# Tuning a minibinder against BioC

The target is the bacterial malonyl-CoA O-methyltransferase BioC.

Target sequence: MKENQYDDSHFFEQYSHFPRSVEGLSAAGEWHALKALLPDFRGKRVLDLGCGFGWHCRYAAEQGAAQVMGIDLSEKMLAQAEVRNPHPVITYRRAAIEDLDLPDGSFDVVLSSLALHYVEDLGQVCRMVYRLLTPGGAFVLSCEHPVFTARGDQEWYRDGEGNILHWPVDRYFDEGARTAHFLGCDVTKYHRTLTSDVGALLKAGFVLTDLVEPRPDPRLMDVPGMADELRRPMMLILSGRKPE

Starting binder: MAKFADELQMAFGSGSPRLRRFDRAFDKVLETGDREDEEFQEAKEDLLEIQPAFREPMEEYIALFD

Here is the predicted structure of the unmutated complex.
């Protein structure tokens, strides 16, 4: 009996390194911190803003959510979400986050992972999310940190030999569009100060329940180059609750 | 699409030489159409040797550009 439990635990630990539908994003480094802030999903109506491939939608469904709606602007991403992360309680819907027209009080939890730095008016989104949530409902979001978005080119400052020297922060109070190219895409991101990010939640009426600047997932610290992520925050996680 | 880019930067570090190599090689492949380019395949496999959990998501991401 003991030997079987130990062997099962050891096998499960080794097996957890294999890709799985809900664990595919666990290697992303932000998920370990975001997951810790998510409320209990059992019986909840969940909205995922900027759902991408639908991994968070699938996670919520597998944790017992009664309904999950995943929103993304990318038709291609949603097609993959339907194939890779189907579940009877999940609906994937193409829409821009800022254009949603959903009933007030229709969700218990709203989450948004790595999406809201692409939205120009975070205040508008926070006011919308506040209306969509039932009293006592939770909003948990992650976005790129103001330190990361400020200059906007996503480049370390380097010496003439290419060695990393510093992460430059510039134009910090000049809020607005920044353009970056990475992995085949040109994207526009919106730089906001920390005051504006946190203030958007507060002004919409949320009680701020947590603010996290995630460190790299401890399991990734052996990855070459990961130590540099300790030199500045890349991501910001905010969570809020709609009062009862 | 851009959400996956953030996930990769967090998984490897935004200054990772391997990630920069892959990014550059991917741009080249998108220009040429040659998915079998040796440099691209090597750069991809170098990343996946470090983070095998990204294999399926990476292949799905690449396929979005077909």
């Amino acid at each position: 009996m003991k030997e079987n439990q130990y062997d099962d635990s050891h096998f499960f630990e080794q097996y957890s390194h294999f890709p799985r539908s809900v664990e595919g994003l666990s290697a992303a480094g932000e998920w370990h911190a975001l997951k810790a802030l998510l409320p209990d999903f059992r019986g909840k109506r969940v909205l995922d803003l900027g759902c991408g491939f639908g991994w968070h939608c699938r996670y919520a469904a597998e944790q017992g959510a009664a309904q999950v709606m995943g929103i993304d602007l990318s038709e291609k991403m949603l097609a993959q979400a339907e194939v890779r992360n189907p579940h009877p309680v999940i609906t994937y819907r193409r829409a821009a986050i800022e254009d949603l027209d959903l009933p007030d009080g229709s969700f218990d939890v709203v989450l948004s992972s790595l999406a809201l730095h692409y939205v120009e008016d975070l205040g508008q989104v926070c006011r919308m999310v506040y209306r969509l949530l039932t009293p006592g409902g939770a909003f948990v979001l992650s976005c790129e940190h103001p330190v990361f978005t400020a200059r906007g080119d996503q480049e370390w400052y380097r010496d003439g030999e290419g060695n990393i020297l510093h992460w430059p922060v510039d134009r910090y109070f000049d809020e607005g569009a920044r353009t970056a190219h990475f992995l085949g895409c040109d994207v526009t991101k919106y730089h906001r100060t920390l005051t504006s990010d946190v203030g958007a939640l507060l002004k919409a009426g949320f009680v701020l329940t947590d603010l996290v600047e995630p460190r790299p997932d401890p399991r990734l610290m052996d990855v070459p180059g990961m130590a540099d992520e300790l030199r500045r925050p890349m991501m910001l996680i905010l969570s809020g609750r709609k009062p009862e | 699409m851009a959400k996956f880019a953030d996930e990769l930067q967090m998984a490897f570090g935004s200054g990772s030489p391997r990630l920069r190599r892959f990014d550059r090689a991917f741009d080249k492949v998108l220009e040429t159409g040659d998915r079998e380019d040796e440099e691209f395949q090597e750069a991809k496999e170098d990343l996946l040797e470090i983070q095998p959990a990204f294999r399926e998501p990476m292949e799905e991401y690449i396929a979005l550009f077909d």

All structures and outcomes here are computed rather than measured, with each effect judged by comparing how the predicted interfaces score.

## 1. What do Glu7Trp, Phe12Glu, Phe26Ser and Phe54Leu do together?

Binder Glu7 lies against target Leu25, Ala28 and Leu114, while binder Phe12 grazes the target loop from Val223 to Met226. The binder's Phe26 and Phe54 rest on target Leu183 and Ala27, respectively.

Result: The variant scores far below the starting design, which remains the reference. It cannot be placed reliably on BioC, so contacts cannot explain the drop.

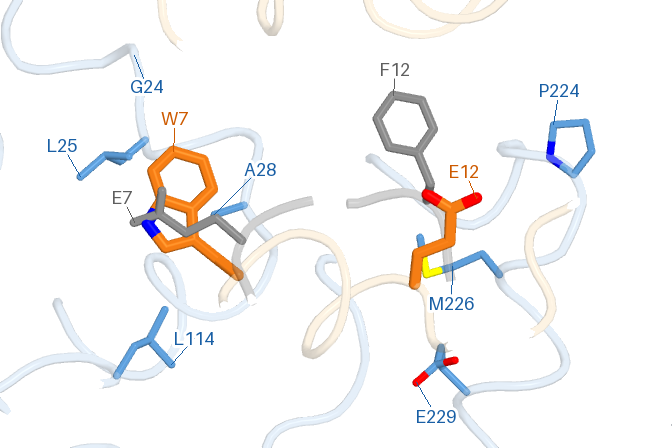
Glu7Trp and Phe12Glu overlaid on the reference pose, with old side chains gray, new ones orange and target residues, including Leu25 and Met226, blue. Throughout, dashed lines are the polar contacts of just the one model drawn; the text counts only contacts that most of the models share.

## 2. How about Met1Ile, Glu7Trp, Phe22Leu and Phe54Asn?

Binder positions 7 and 54 change again, joined by Met1, which contacts target Met77 and Cys185, and Phe22, which leans on target Leu183.

Result: This set ranks far worse than the reference. The tryptophan keeps contact with target Leu25, but the other new side chains only skim the surface. Looser packing is a plausible cause, though no single substitution can be blamed.

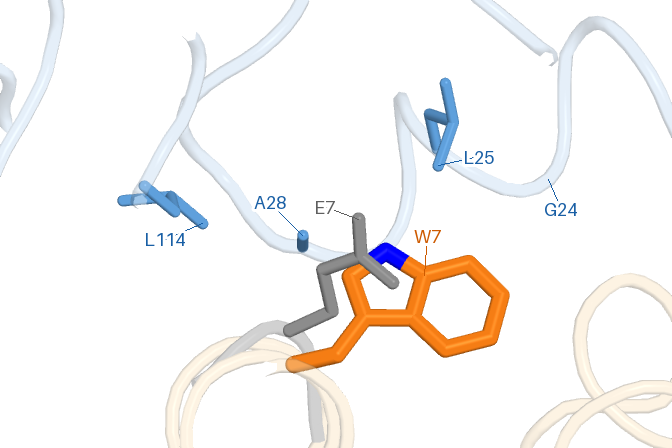
Glu7Trp among target Gly24, Leu25, Ala28 and Leu114.

## 3. What does Gln9Lys change?

Gln9, in the binder's first helix, hydrogen-bonds to target Gln154 and sits against target Phe182 and Met234.

Result: Gln9Lys ranks higher and becomes the reference. The lysine keeps the Gln154 bond and Phe182 contact, while binder Asp6 gains a salt bridge to target Lys189. That bridge may outweigh the cost of bringing another positive charge near Lys189.

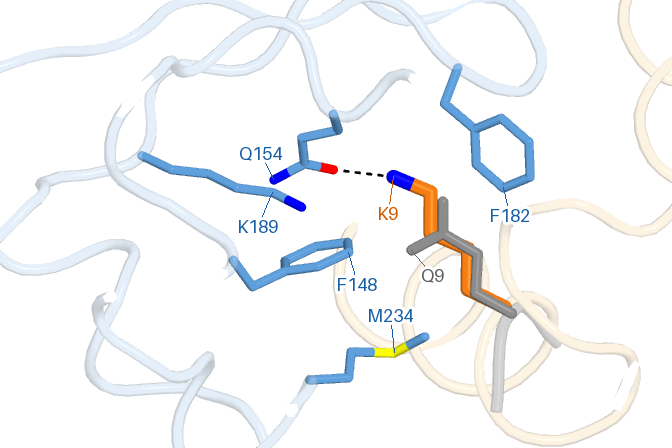
Gln9Lys with target Gln154, Phe182 and Lys189.

## 4. What follows from Met10Leu, Gly13Ile, Leu30Glu and Glu56Tyr?

Binder Met10 nestles against target Gly29, Glu30 and Met235. The other binder residues make only glancing contact: Gly13 with target Met226 and Glu229, Leu30 with target Gly184, and Glu56 with target Arg84.

Result: The combination is expected to reduce affinity sharply, and no dependable binding mode emerges. Branched side chains may fit poorly where a flexible methionine and a loop glycine sit, but neither change is tested alone.

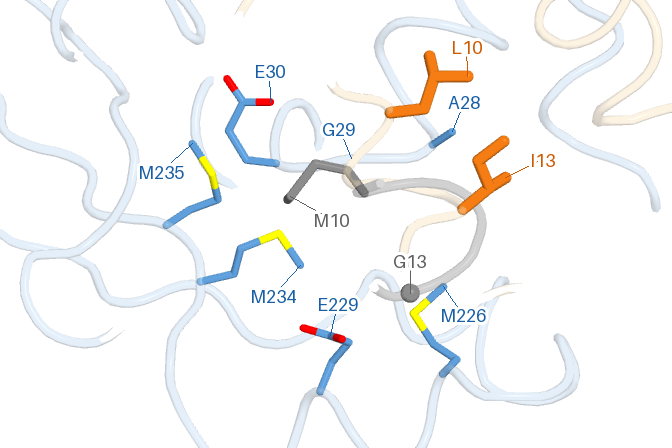
Met10Leu and Gly13Ile overlaid on the reference pose, near target Glu30, Glu229 and Met235.

## 5. Does Ala5Glu make a difference?

Ala5, in the binder's first helix, touches target Phe182 and Leu183.

Result: The variant scores about level with the reference and is not kept. The glutamate forms a salt bridge with target Lys189 but also approaches the negative target Glu144, so attraction and repulsion may cancel.

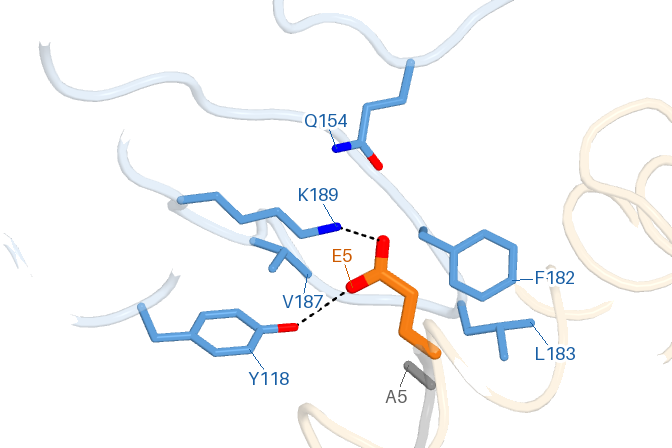
Ala5Glu beside target Phe182, Leu183 and Lys189.

## 6. Where do Lys3Glu, Lys9Arg, Gly15Ile and Phe26Leu lead?

Binder Lys3 hydrogen-bonds to the backbone of target Gly50 and Ser113, and binder Lys9 to target Gln154. The binder's Gly15 brushes the target around Trp156 and Arg158, while its Phe26 covers target Leu183 and Gly184.

Result: The design ranks far lower, and its position on the target is uncertain. A glutamate side chain cannot donate lysine's hydrogen bonds, which is one possible reason among several.

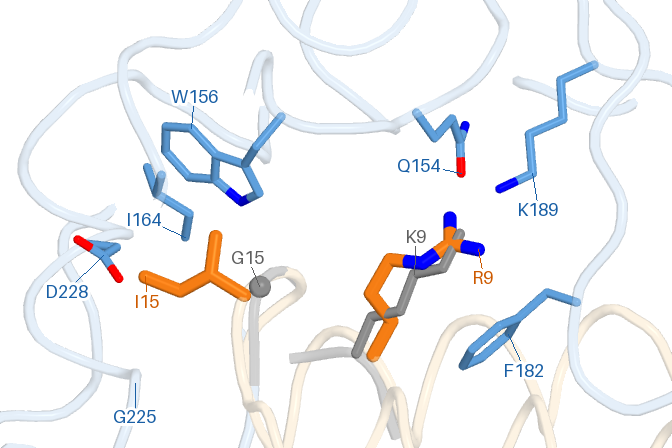
Lys9Arg and Gly15Ile overlaid on the reference pose, with target Gln154, Trp156 and Phe182.

## 7. How does pairing Gln51Arg with Glu60Ala play out?

Gln51, in a binder loop, lightly touches target Leu220 and Val223. Glu60, in the binder's fourth helix, forms a salt bridge with target Arg84.

Result: The pair ranks about the same, so the reference stands. The new arginine lies against target Leu220 and the alanine against target Phe53 and Arg84. This packing may make up for the lost bridge.

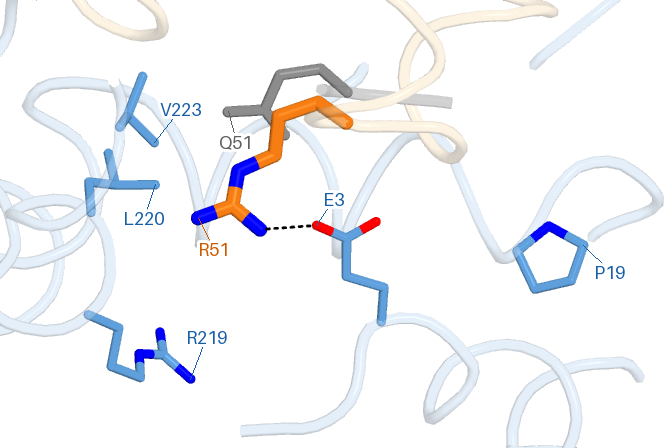
Gln51Arg near target Leu220 and Val223.

## 8. What does Gln51Arg do alone?

Only binder Gln51 changes here, at the fringe of target Leu220 and Val223.

Result: The ranking is essentially unchanged, and the variant is set aside. This time the arginine settles on target Ala27, suggesting that it has no strongly preferred partner.

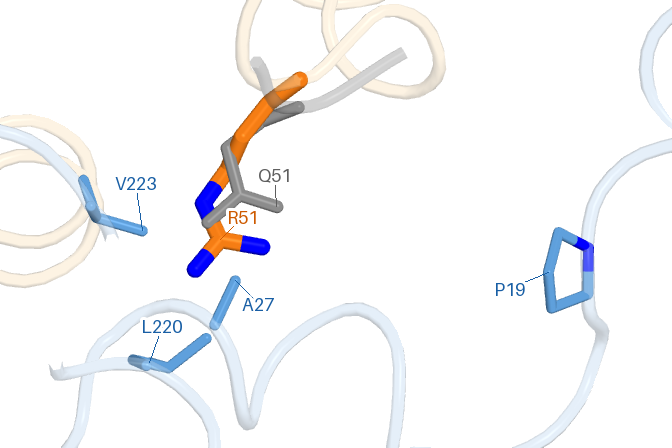
Gln51Arg with target Ala27, Leu220 and Val223.

## 9. What happens with Glu7Met and Phe54Pro?

In the reference, binder Glu7 just reaches target His56 and Leu114, while binder Phe54 presses against target Leu25 and Ala28.

Result: This variant scores far below the reference. The binder shifts, with the proline meeting target Pro19 and the methionine grazing target Ala27. Binder Tyr61 also loses its hydrogen bond to the backbone of target Leu183. Proline removes an aromatic ring and can distort a helix, but its role cannot be separated from the methionine's.

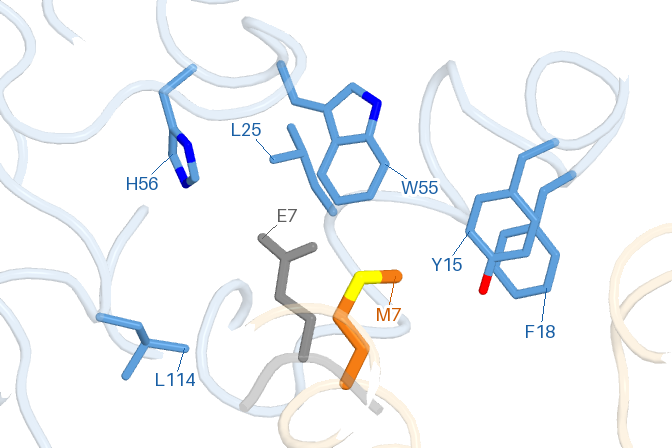
Glu7Met with target Leu25, His56 and Leu114.

## 10. What comes of Lys9Gln with Ser14Ile?

Binder Lys9, bonded to target Gln154, reverts to glutamine. Ser14, in a binder loop, hydrogen-bonds to target Trp156, Glu229 and Arg232.

Result: The pair ranks far worse. The isoleucine contacts target Phe148 and keeps a backbone bond to Glu229, but the serine's side-chain bonds vanish, as does the bond to Gln154. The drop exceeds the earlier gain from Gln9Lys, so losing the hydroxyl probably contributes.

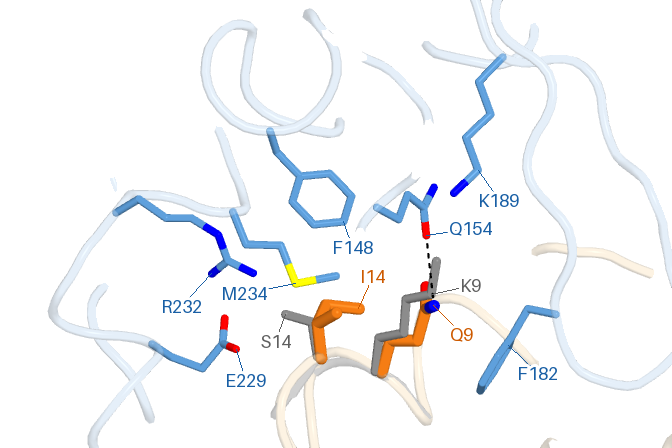
Ser14Ile and Lys9Gln with target Phe148, Gln154, Glu229 and Arg232.

## 11. How does Glu60Ala fare by itself?

This substitution removes the charge that pairs binder Glu60 with target Arg84.

Result: Predicted affinity hardly moves, and the reference stays. The alanine still touches Arg84, and binder Leu64 gains contact with target Phe53. This salt bridge appears dispensable.

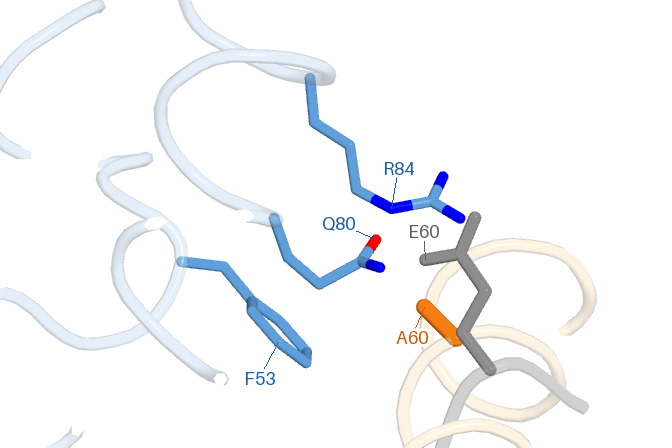
Glu60Ala beside target Phe53, Gln80 and Arg84.

## 12. What is the effect of Leu19Ala?

Leu19, in the binder's second helix, rests against target Phe182.

Result: Leu19Ala ranks lower than the reference. Alanine scarcely reaches Phe182, and gains elsewhere, including a salt bridge from binder Arg20 to target Glu155, do not compensate. The aromatic ring probably needs a larger hydrophobic partner here.

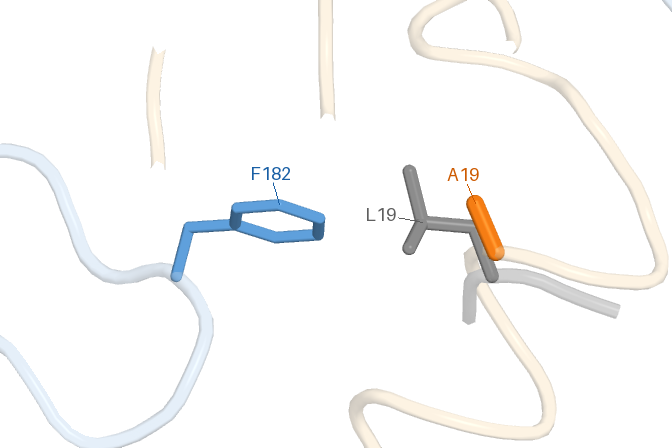
Leu19Ala next to target Phe182.

## 13. What about Ala5Ser, Leu8Phe, Phe26Arg and Glu56Trp?

Binder Ala5, Leu8 and Phe26 all contact target Leu183, while binder Glu56 skims target Arg84.

Result: The variant scores far below the reference, with no trustworthy placement to inspect. Added polarity and bulk around the hydrophobic Leu183 could be responsible, though that is conjecture.

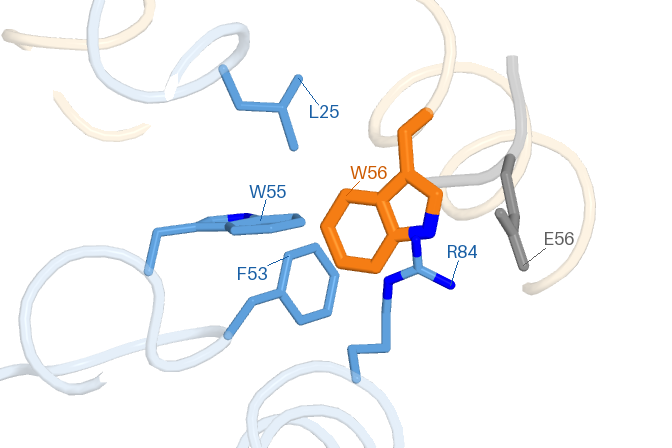
Glu56Trp overlaid on the reference pose, near target Phe53, Trp55 and Arg84.

## 14. How do Ala5Glu, Arg18Gln, Gln51Arg and Glu60Ala combine?

Binder Ala5 touches target Phe182 and Leu183, binder Gln51 grazes target Leu220, and binder Glu60 pairs with target Arg84. Arg18, in the binder's second helix, has no consistent target partner.

Result: The combination is expected to enhance affinity and becomes the reference. Binder Gln18 hydrogen-bonds to the backbone of target Pro224, Glu5 pairs with target Lys189, Arg51 meets target Leu220, and Ala60 touches target Phe53 and Arg84. Since the other three substitutions are neutral individually, Arg18Gln is a tempting explanation, but it is never tested alone and the effect may be joint.

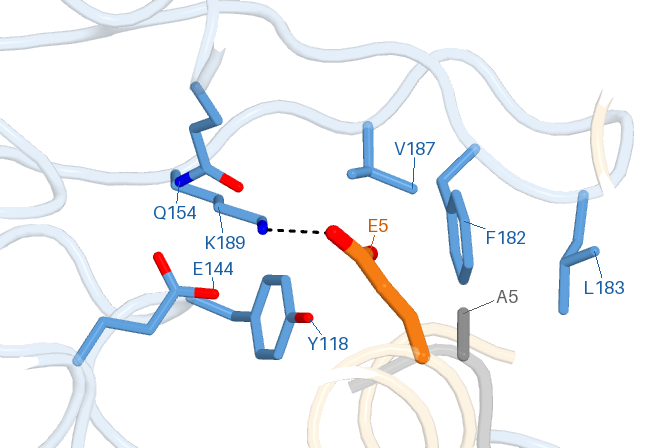
Ala5Glu among target Glu144, Phe182 and Lys189.

## 15. What do Phe26Ile and Glu31Arg do?

Both sites lie in the binder's second helix, where Phe26 leans on target Leu183 and Glu31 makes no lasting contact with BioC.

Result: The pair scores above the reference and is kept. The isoleucine retains the Leu183 contact, while the arginine finds no stable target partner. Binder Leu8, Ala11 and Ala63 gain contacts with target Leu183, Ala28 and Gln80, respectively. A smaller hydrophobic residue may let the helices settle, although the charge reversal could also matter.

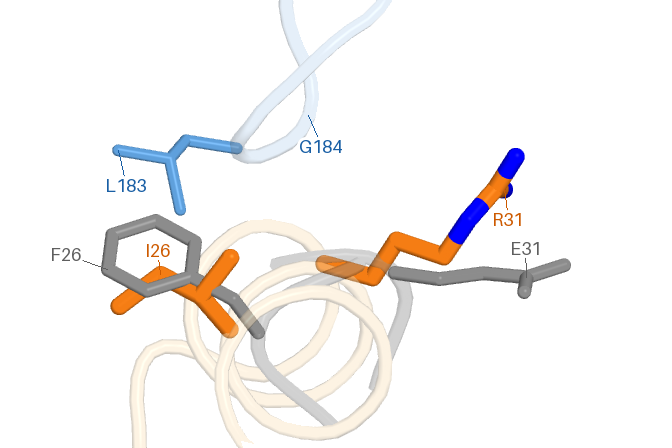
Phe26Ile and Glu31Arg with target Leu183 and Gly184.

## What BioC wants from a binder

The best design carries Ala5Glu, Gln9Lys, Arg18Gln, Phe26Ile, Glu31Arg, Gln51Arg and Glu60Ala. It ranks far better than the start, and its interface is predicted with confidence.

Final binder: MAKFEDELKMAFGSGSPQLRRFDRAIDKVLRTGDREDEEFQEAKEDLLEIRPAFREPMEAYIALFD

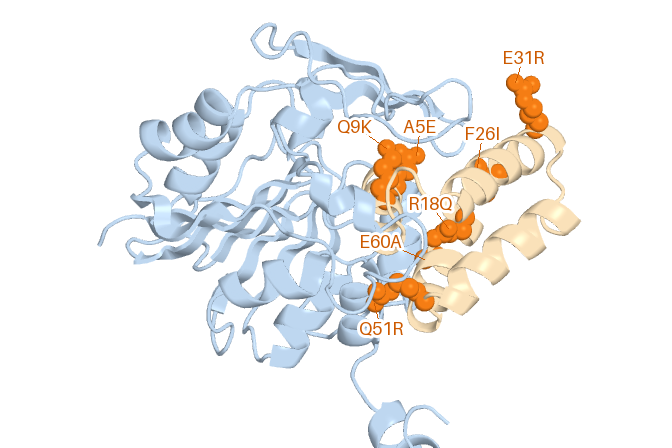
The final complex, with the target pale blue, the binder pale orange and substituted side chains as orange spheres.

The predictions favor a hydrophobic cover over target Phe182 and Leu183, supplied by binder Phe4, Leu8, Leu19, Phe22, Ile26 and Tyr61. The evidence is clearest for Leu19, where trimming to alanine alone lowers the ranking. Position 26 accepts isoleucine, while serine, leucine and arginine appear there only in poorly ranked combinations.

Polar anchors surround this patch. The predictions favor lysine over glutamine at binder position 9, facing target Gln154, and a small hydroxyl at position 14 for target Trp156, Glu229 and Arg232. The best design also bonds to the target backbone through binder Lys3 and Gln18, though neither is tested separately. Binder positions 5, 51 and 60 are more tolerant, and gaining a salt bridge at 5 or losing one at 60 changes little by itself.

The models argue against shrinking binder Leu19 to alanine, stripping the hydroxyl from Ser14, or replacing Glu7 and Phe54 together. More tentatively, they discourage reversing the charge of binder Lys3 or putting bulky residues at loop positions 13 and 15.